User: The target is the DNA-directed RNA polymerase specialized sigma subunit, sigma24, from Eubacteriales.

Target sequence: MNKEELSRFIEIEKEIKQIKEELKKIAPEYRKDAVTGSTVSFPYIAHQVKIEGYDYNSFFRKVKKIENRLNKKLEELVDTKDKITDYIYNNIPDSELRQILMYKYIDGKSSKQIGEQMGWTSRTIERRLERWSKSCR

Starting minibinder: SSMNVDYDAVEELLEDLLAKTDDPEKRAILESMLKIVREQRSKSEITLMMMRRDLLVMPDDPNDLIAIHRVFQ

Folding the sequences together gives this model.
Amino acid sequence: MNKEELSRFIEIEKEIKQIKEELKKIAPEYRKDAVTGSTVSFPYIAHQVKIEGYDYNSFFRKVKKIENRLNKKLEELVDTKDKITDYIYNNIPDSELRQILMYKYIDGKSSKQIGEQMGWTSRTIERRLERWSKSCR
Amino acid sequence: SSMNVDYDAVEELLEDLLAKTDDPEKRAILESMLKIVREQRSKSEITLMMMRRDLLVMPDDPNDLIAIHRVFQ
Repeated sequence: MNKEELSRFIEIEKEIKQIKEELKKIAPEYRKDAVTGSTVSFPYIAHQVKIEGYDYNSFFRKVKKIENRLNKKLEELVDTKDKITDYIYNNIPDSELRQILMYKYIDGKSSKQIGEQMGWTSRTIERRLERWSKSCR
Repeated sequence: SSMNVDYDAVEELLEDLLAKTDDPEKRAILESMLKIVREQRSKSEITLMMMRRDLLVMPDDPNDLIAIHRVFQ
């Protein structure tokens, strides 16, 4: 497993965050009020506006498309976490190196953050990662 | 495809999320959802789609997003 494959979990997390921001921006619009242009903000479940009087088909088509992308990425996230975890625990005999790799590639910690967690300098963490990377080539 | 939702599973999910949520605004939303689920056993697809959408934008933890996705499949 190479660096690109190991970084995939963090990349998927970033994609999920972006998809959530897209989903937050989609809102239904209520126009049966006496005041033209009234809108309803999140949360939408708490509003008992007469849904039957509006065509929500466009809103729910947009929401469903984005939710399908989100759900695919969530499944990908679970699968990728399992693959990386299995690789680390099956192929890396050194317990400390396993912890470093989990912090880096699953928790997304910097070498400084990993060093603070484990009691080492960031330079030591970086040197161990570099040595491991070279030995895999 | 249409949503085929187990209301007992939805109620359990909402109770679990409420137990770990401290934000008063988010708690109020979860309590409102829980009241709807407990009082209404009908298969209103619009209500469930609104609930799913509102739940998916609320938590930051991907494990909570995964749980929501699996309950509302």

All structures and binding outcomes here are computed predictions, not measurements.

The first trial swaps Met51→Trp and Asp54→Ser in binder helix 3. Met51 touches target Ile45, while Asp54 lies against target Phe42, Pro43 and Tyr44 and hydrogen-bonds to the backbone of Tyr44 and Ile45. What happens?

Reply: It scores about level with the starting design, which remains the parent. Trp51 finds no steady partner, and Ser54 keeps only target Phe42, so those hydrogen bonds appear dispensable.

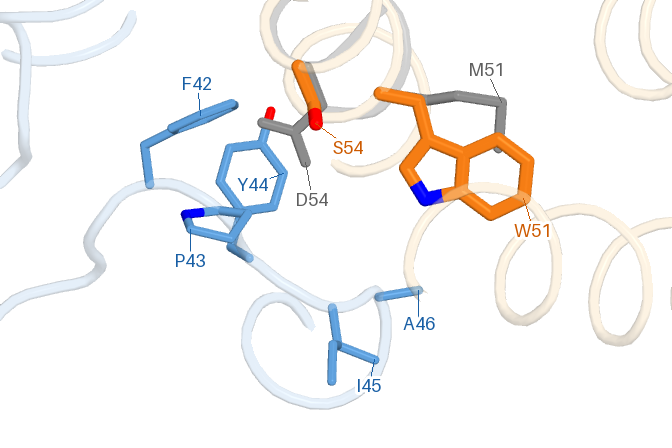
Asp54→Ser and Met51→Trp near target Phe42, Tyr44 and Ile45, with old side chains gray, new ones orange and target residues blue. Dashes in these pictures mark polar contacts in a single prediction; the text goes by what most predictions agree on, which may be fewer bonds.

User: What about Arg53→Gln with Arg70→Tyr? Arg53, in helix 3, touches target Leu23, Tyr44 and Val63 and hydrogen-bonds to the backbone of Leu23 and Lys24. Arg70, in helix 4, grazes target Val78.

Reply: This scores far below the parent. No reliable complex emerges, so contacts cannot explain it, though glutamine may be too short to fill arginine's place.

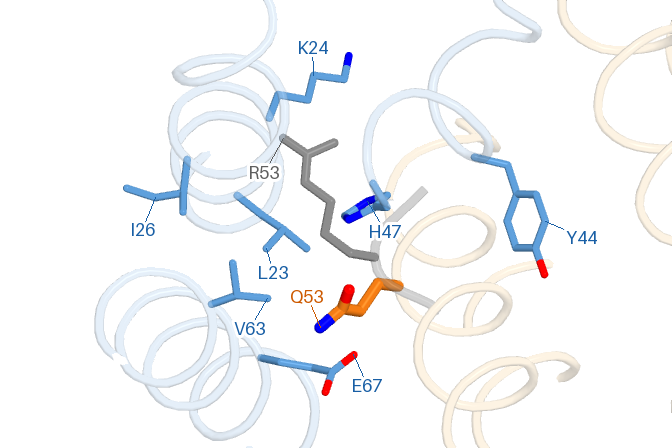
Arg53→Gln near target Leu23, Tyr44 and Val63.

User: And Ile36→Asp with Leu56→Ile? Ile36, in helix 2, rests on target Ile45, and Leu56, in helix 3, on target Glu67 and Leu70.

Reply: The pair falls far below the parent, with no dependable placement on the target. A charge beside a hydrophobic partner could be responsible, as could a beta-branched residue in the helix.

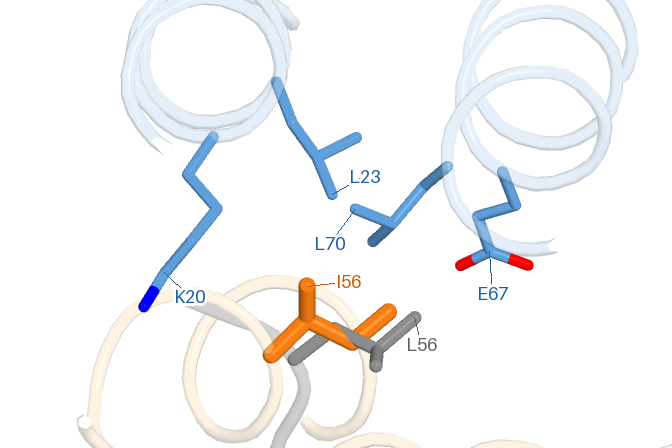
Leu56→Ile near target Glu67 and Leu70.

User: Next come Arg53→Tyr, at the site between target Leu23, Tyr44 and Val63, and Pro59→Ile, in a loop whose backbone hydrogen-bonds to target Lys20.

Reply: This scores above the parent, and both swaps carry forward. Tyr53 keeps those neighbors, adds target Phe59 and bonds to the backbone of target Leu23 and Ile26. Ile59 retains the loop's bond. Tyrosine plausibly suits a hydrophobic pocket edged by backbone, but either swap could be helping.

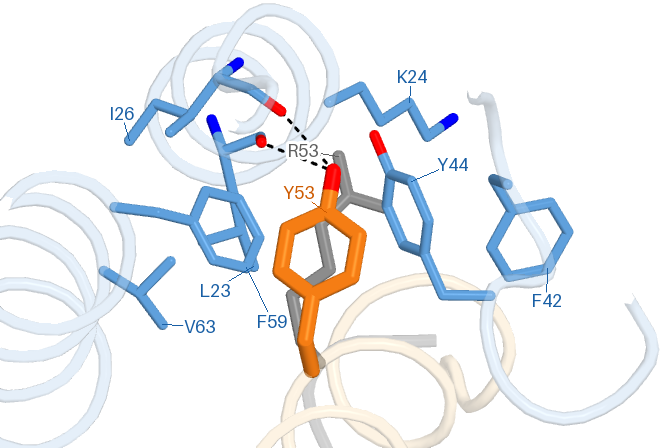
Arg53→Tyr among target Leu23, Ile26, Tyr44 and Phe59.

User: How do Ile46→Ala and His69→Ser fare? Ile46, in helix 3, touches target Tyr56. His69, in helix 4, meets target Asn71 and hydrogen-bonds to Glu67.

Reply: They score about even with the parent, which stays. Ala46 only brushes target Phe60, and Ser69 bonds to target Asn71. Neither larger side chain seems essential.

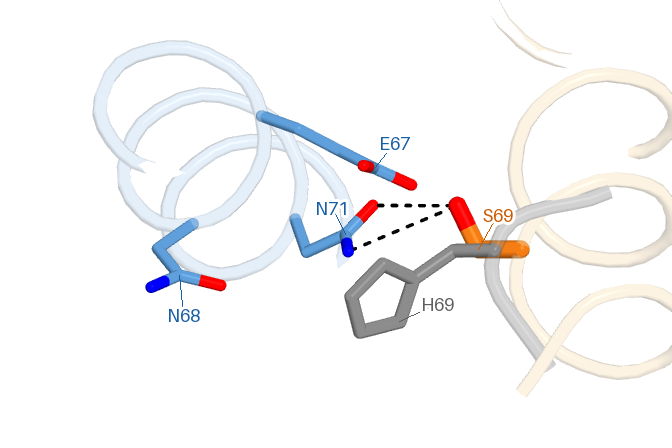
His69→Ser near target Glu67 and Asn71.

User: What of Met49→Leu and Asn63→Tyr? Met49, in helix 3, leans on target Phe60, and Asn63, in helix 4, skims target Val78.

Reply: There is no real change, and neither is kept. Leu49 holds the same contact and Tyr63 settles against target Val78, so an added contact need not improve predicted binding.

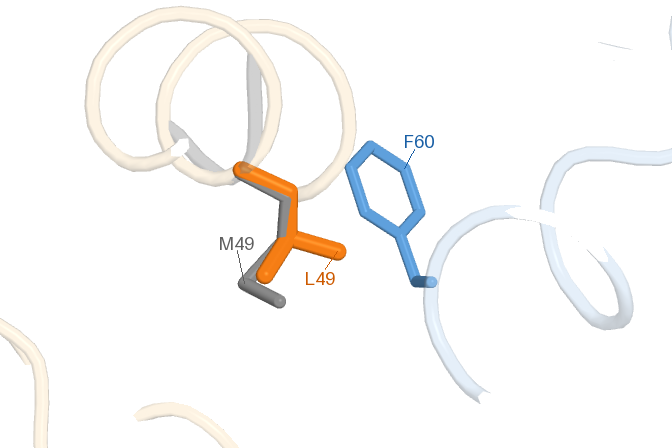
Met49→Leu beside target Phe60.

User: Then Met33→Ile with Val57→Thr? Met33, in helix 2, touches target Ile45. Val57, in helix 3, nestles among target Leu23, Lys24 and Phe42, with its backbone bonded to Lys20.

Reply: That scores below the parent. Ile33 has no stable contact, and Thr57 loses target Leu23. Either loss of hydrophobic packing might account for it.

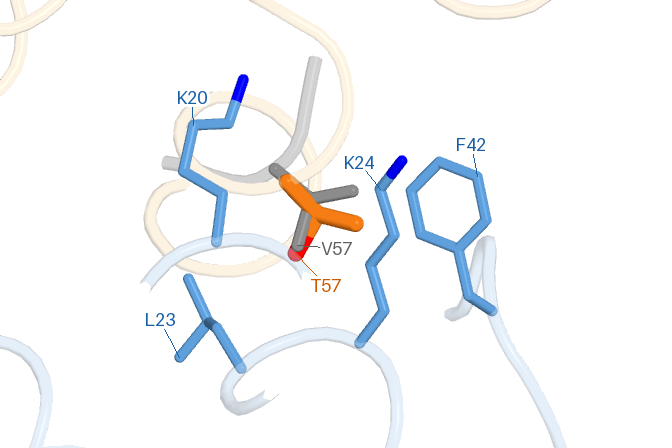
Val57→Thr near target Leu23, Lys24 and Phe42.

User: Suppose Val57→Glu goes into that site, along with Ile36→Val at the contact with target Ile45.

Reply: The variant also comes in below the parent. Val36 no longer reaches its partner, and Glu57 keeps target Lys20, Lys24 and Phe42 but loses Leu23. The nearby lysines apparently do not make up for the lost packing.

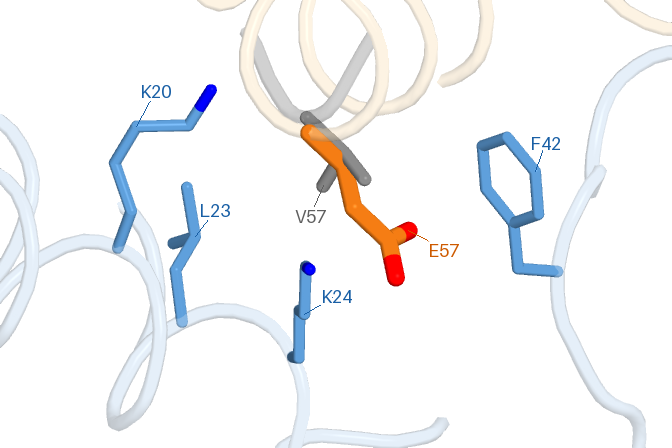
Val57→Glu near target Lys20, Leu23 and Lys24.

User: And Val57→Asp there, with His69→Gln at the contact with target Glu67 and Asn71?

Reply: Together they score far below the parent. Asp57 touches only target Lys24, while Gln69 bonds to target Asn71 but leaves Glu67. A short, charged side chain probably suits valine's hydrophobic site poorly, though Gln69 may share the blame.

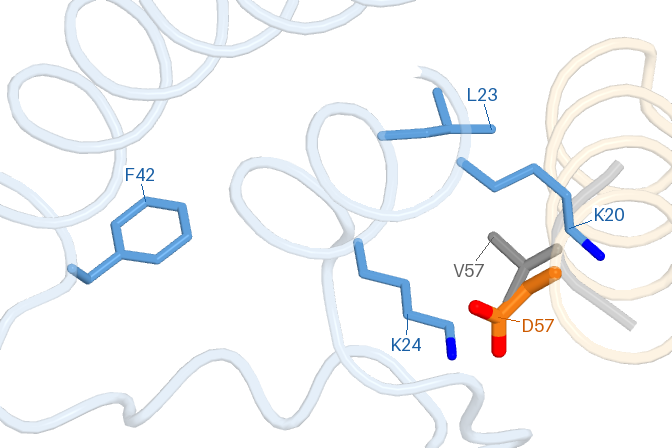
Val57→Asp near target Leu23, Lys24 and Phe42.

User: What if Val57→Asp comes with Asp60→Trp? Asp60, in the loop, forms a salt bridge with target Lys20.

Reply: It scores below the parent. Trp60 trades the bridge for packing along target Lys20 and Lys24, and Asp57 touches target Lys24 and Phe42. Position 57 again loses target Leu23, suggesting that this contact matters.

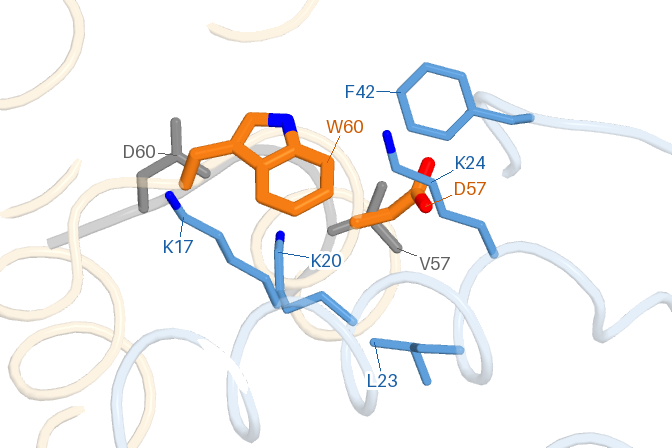
Val57→Asp and Asp60→Trp near target Lys20, Lys24 and Phe42.

User: How about Tyr53→Asp, in the pocket by target Leu23 and Tyr44, with Met58→Gln? Met58, in helix 3, touches target Phe42.

Reply: The result is far below the parent, and the binder shifts. Asp53 keeps target Leu23 but sits near the negative Glu67, while Gln58 has no lasting contact. An emptied pocket and charge repulsion are likely contributors.

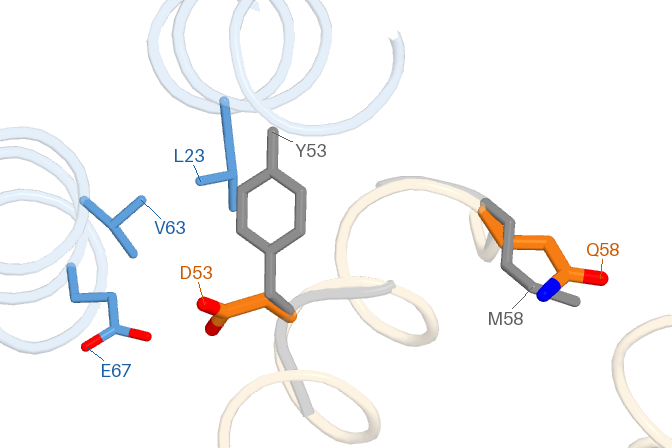
Tyr53→Asp and Met58→Gln near target Leu23, Val63 and Glu67, with the old binder laid onto the new pose.

User: And Tyr53→Trp in the same pocket, with Thr47→Leu? Thr47, in helix 3, just brushes target Ile45.

Reply: This lands below the parent. Leu47 remains peripheral. Trp53 gains target Ala27 and Phe42 but loses Val63 and the bond to Ile26, so the larger ring may fit less well.

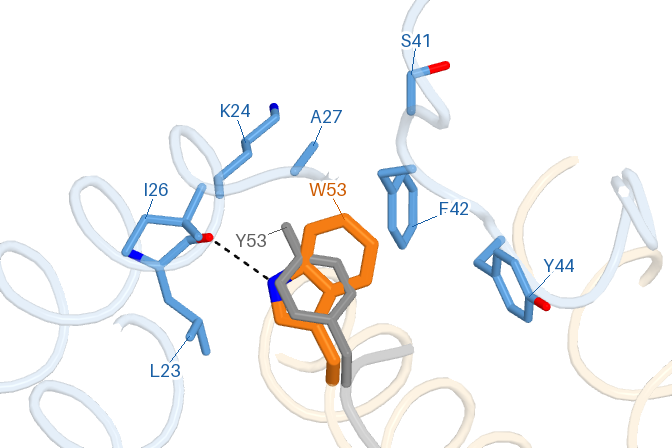
Tyr53→Trp near target Leu23, Ile26, Ala27 and Phe42.

User: What about Glu12→Ala and Leu56→Phe? Glu12, in helix 1, has no steady target contact, and the parent's Leu56 touches only target Glu67.

Reply: The design scores above the parent and replaces it. Phe56 reaches target Leu70 as well as Glu67, and binder His69 gains hydrogen bonds to target Asn71 and Glu75. Ala12 stays off the interface, so better filling by the ring is the likelier cause, though it is not tested alone.

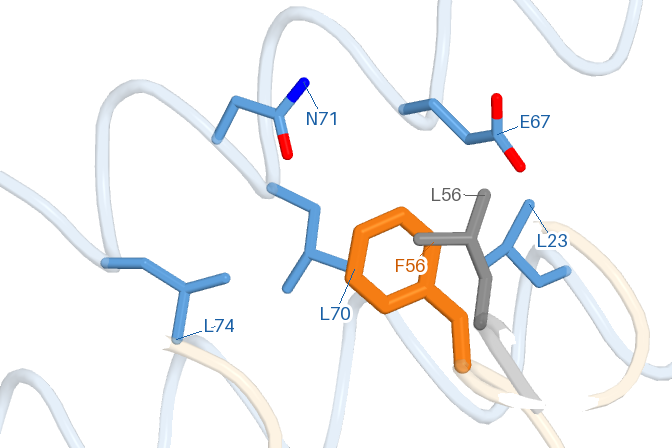
Leu56→Phe near target Glu67, Leu70 and Leu74.

User: On this parent, what do Tyr53→Trp and Met58→Ala do? Tyr53 still bonds to target Leu23 and Ile26, while Met58 now only grazes target Phe42.

Reply: They score far below it. Trp53 packs widely but again lacks the bond to target Ile26, which may matter more than bulk. Ala58 remains marginal, and the contacts do not fully explain the size of the drop.

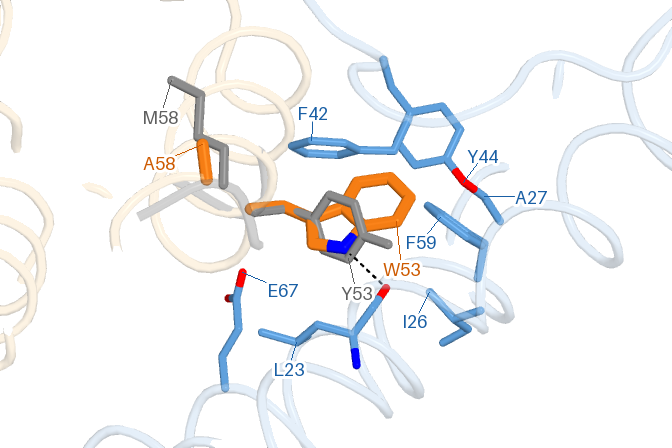
Tyr53→Trp and Met58→Ala near target Leu23, Ile26 and Phe42.

User: Next are Asp54→Leu and Val57→Thr. Asp54 bonds to the backbone of target Tyr44 and Ile45, and Val57 touches target Leu23, Lys24 and Phe42.

Reply: This roughly ties with the parent and is not adopted. The binder shifts, with Leu54 and helix 2 meeting target Phe42. Thr57 keeps target Leu23 and Lys24, and the rearrangement may compensate for what is lost.

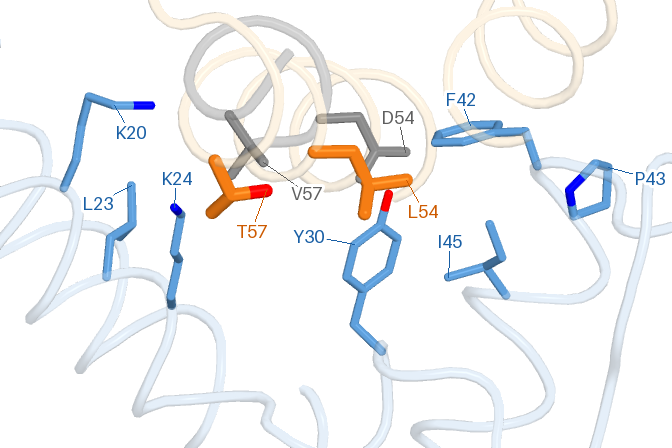
Asp54→Leu and Val57→Thr near target Leu23, Lys24 and Phe42.

User: And Ile36→His with Ile66→Val? Ile36 touches target Ile45, and Ile66, in helix 4, touches target Leu74 and Val78.

Reply: They score about the same, so the parent stands. His36 merely skims target Phe42, while Val66 keeps both partners, suggesting that a smaller hydrophobic residue suffices there.

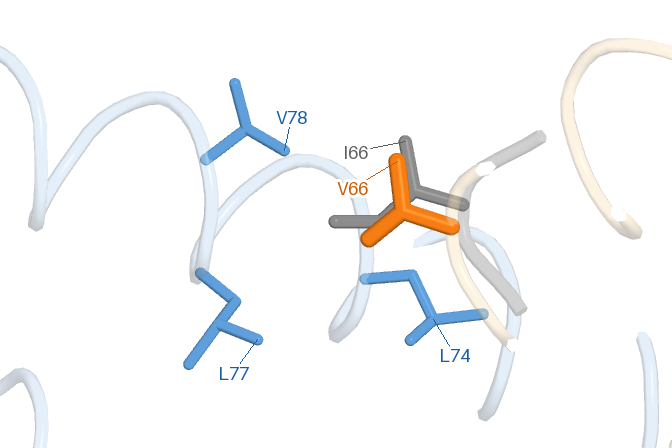
Ile66→Val near target Leu74 and Val78.

User: What happens with Tyr53→Arg and Val57→Thr? Both old residues touch target Leu23, with Tyr53 also reaching target Phe59, and Val57 target Phe42.

Reply: The combination scores below the parent. Arg53 preserves the backbone bonds but loses target Phe59, and Thr57 loses target Phe42. Reduced packing against these rings is a plausible cause.

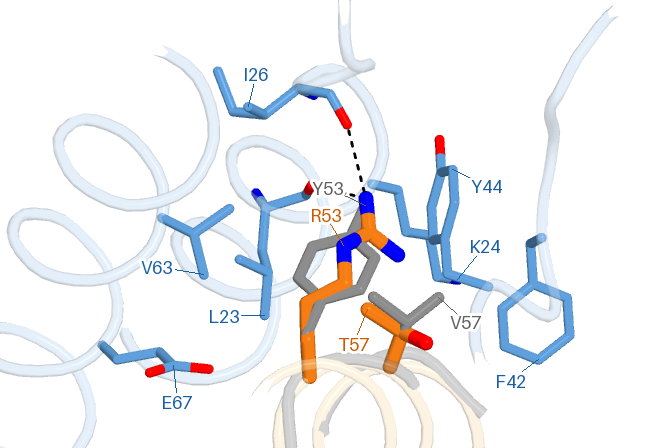
Tyr53→Arg and Val57→Thr near target Leu23, Ile26 and Phe42.

User: How about Met50→Val and Pro62→Arg? Met50, in helix 3, contacts target Ile45, Gln48, Tyr56 and Phe60. Pro62, in helix 4, touches target Glu13.

Reply: That scores far below the parent, with no trustworthy complex to inspect. Valine may lack methionine's reach, or losing proline may disturb helix 4.

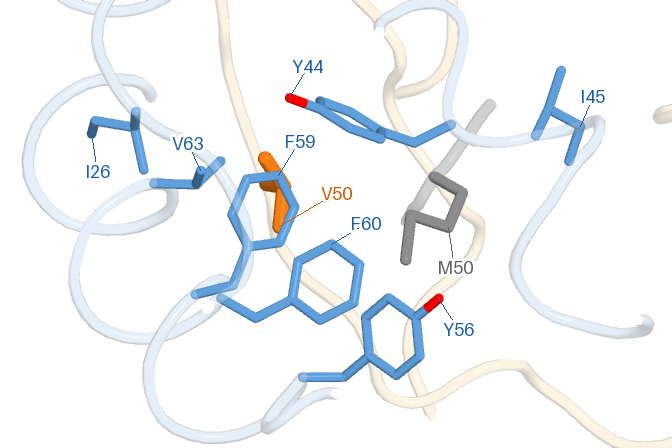
Met50→Val near target Ile45, Tyr56 and Phe60, with the variant laid onto the earlier design's pose.

User: And Arg52→Lys with Asp54→Asn? Arg52, in helix 3, forms a salt bridge with target Glu67, and Asp54 bonds to the backbone of target Tyr44 and Ile45.

Reply: It scores on a par with the parent, which is retained. Lys52 touches target Glu67 without the bridge, and Asn54 keeps only target Phe42. These polar interactions seem to add little.

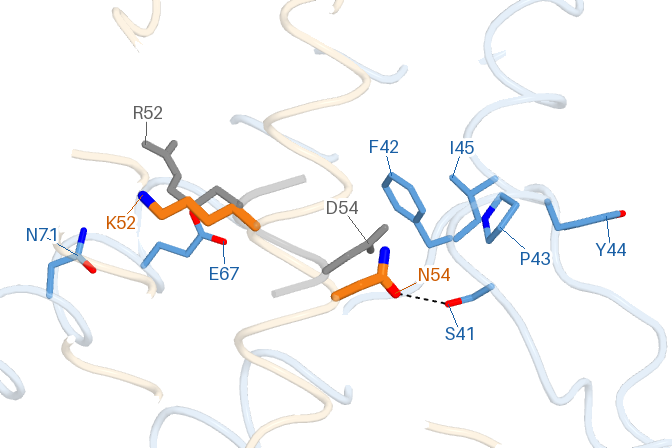
Asp54→Asn and Arg52→Lys near target Phe42, Tyr44 and Glu67.

User: Which design is best overall, and what does this target want?

Reply: The best carries Glu12→Ala, Arg53→Tyr, Leu56→Phe and Pro59→Ile. It scores far above the start, with a confidently predicted interface.

Final sequence: SSMNVDYDAVEALLEDLLAKTDDPEKRAILESMLKIVREQRSKSEITLMMMRYDLFVMIDDPNDLIAIHRVFQ

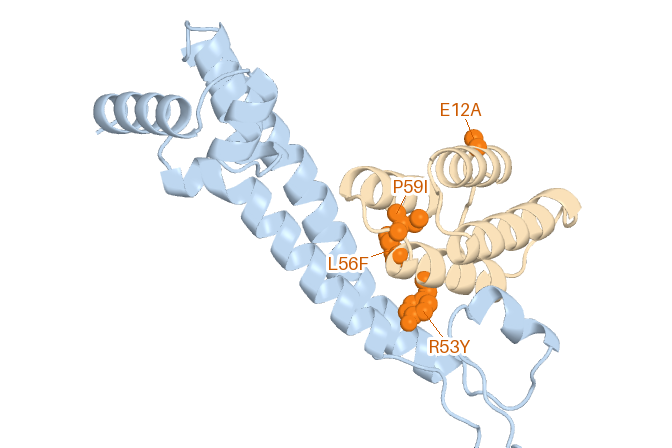
The final complex, with the target pale blue, the binder pale orange and side chains changed from the start as orange spheres.

The predictions favor an interface built around binder helix 3. At position 53 they favor tyrosine, which combines packing against target Leu23, Tyr44, Phe59 and Val63 with hydrogen bonds to the target backbone. They also favor phenylalanine at 56, reaching target Leu70, valine at 57, against target Leu23 and Phe42, and probably a long hydrophobic side chain at 50. Helix 4 extends the hydrophobic contact to target Leu74 and Val78, with isoleucine or valine serving at binder position 66.

Binder positions 46, 49, 51, 52 and 54 appear tolerant. The predictions disfavor acidic residues at 53, 57 and possibly 36, as well as tryptophan or glutamine at 53, and threonine at 57 at best breaks even. Because the swaps all come in pairs, each preference remains an inference.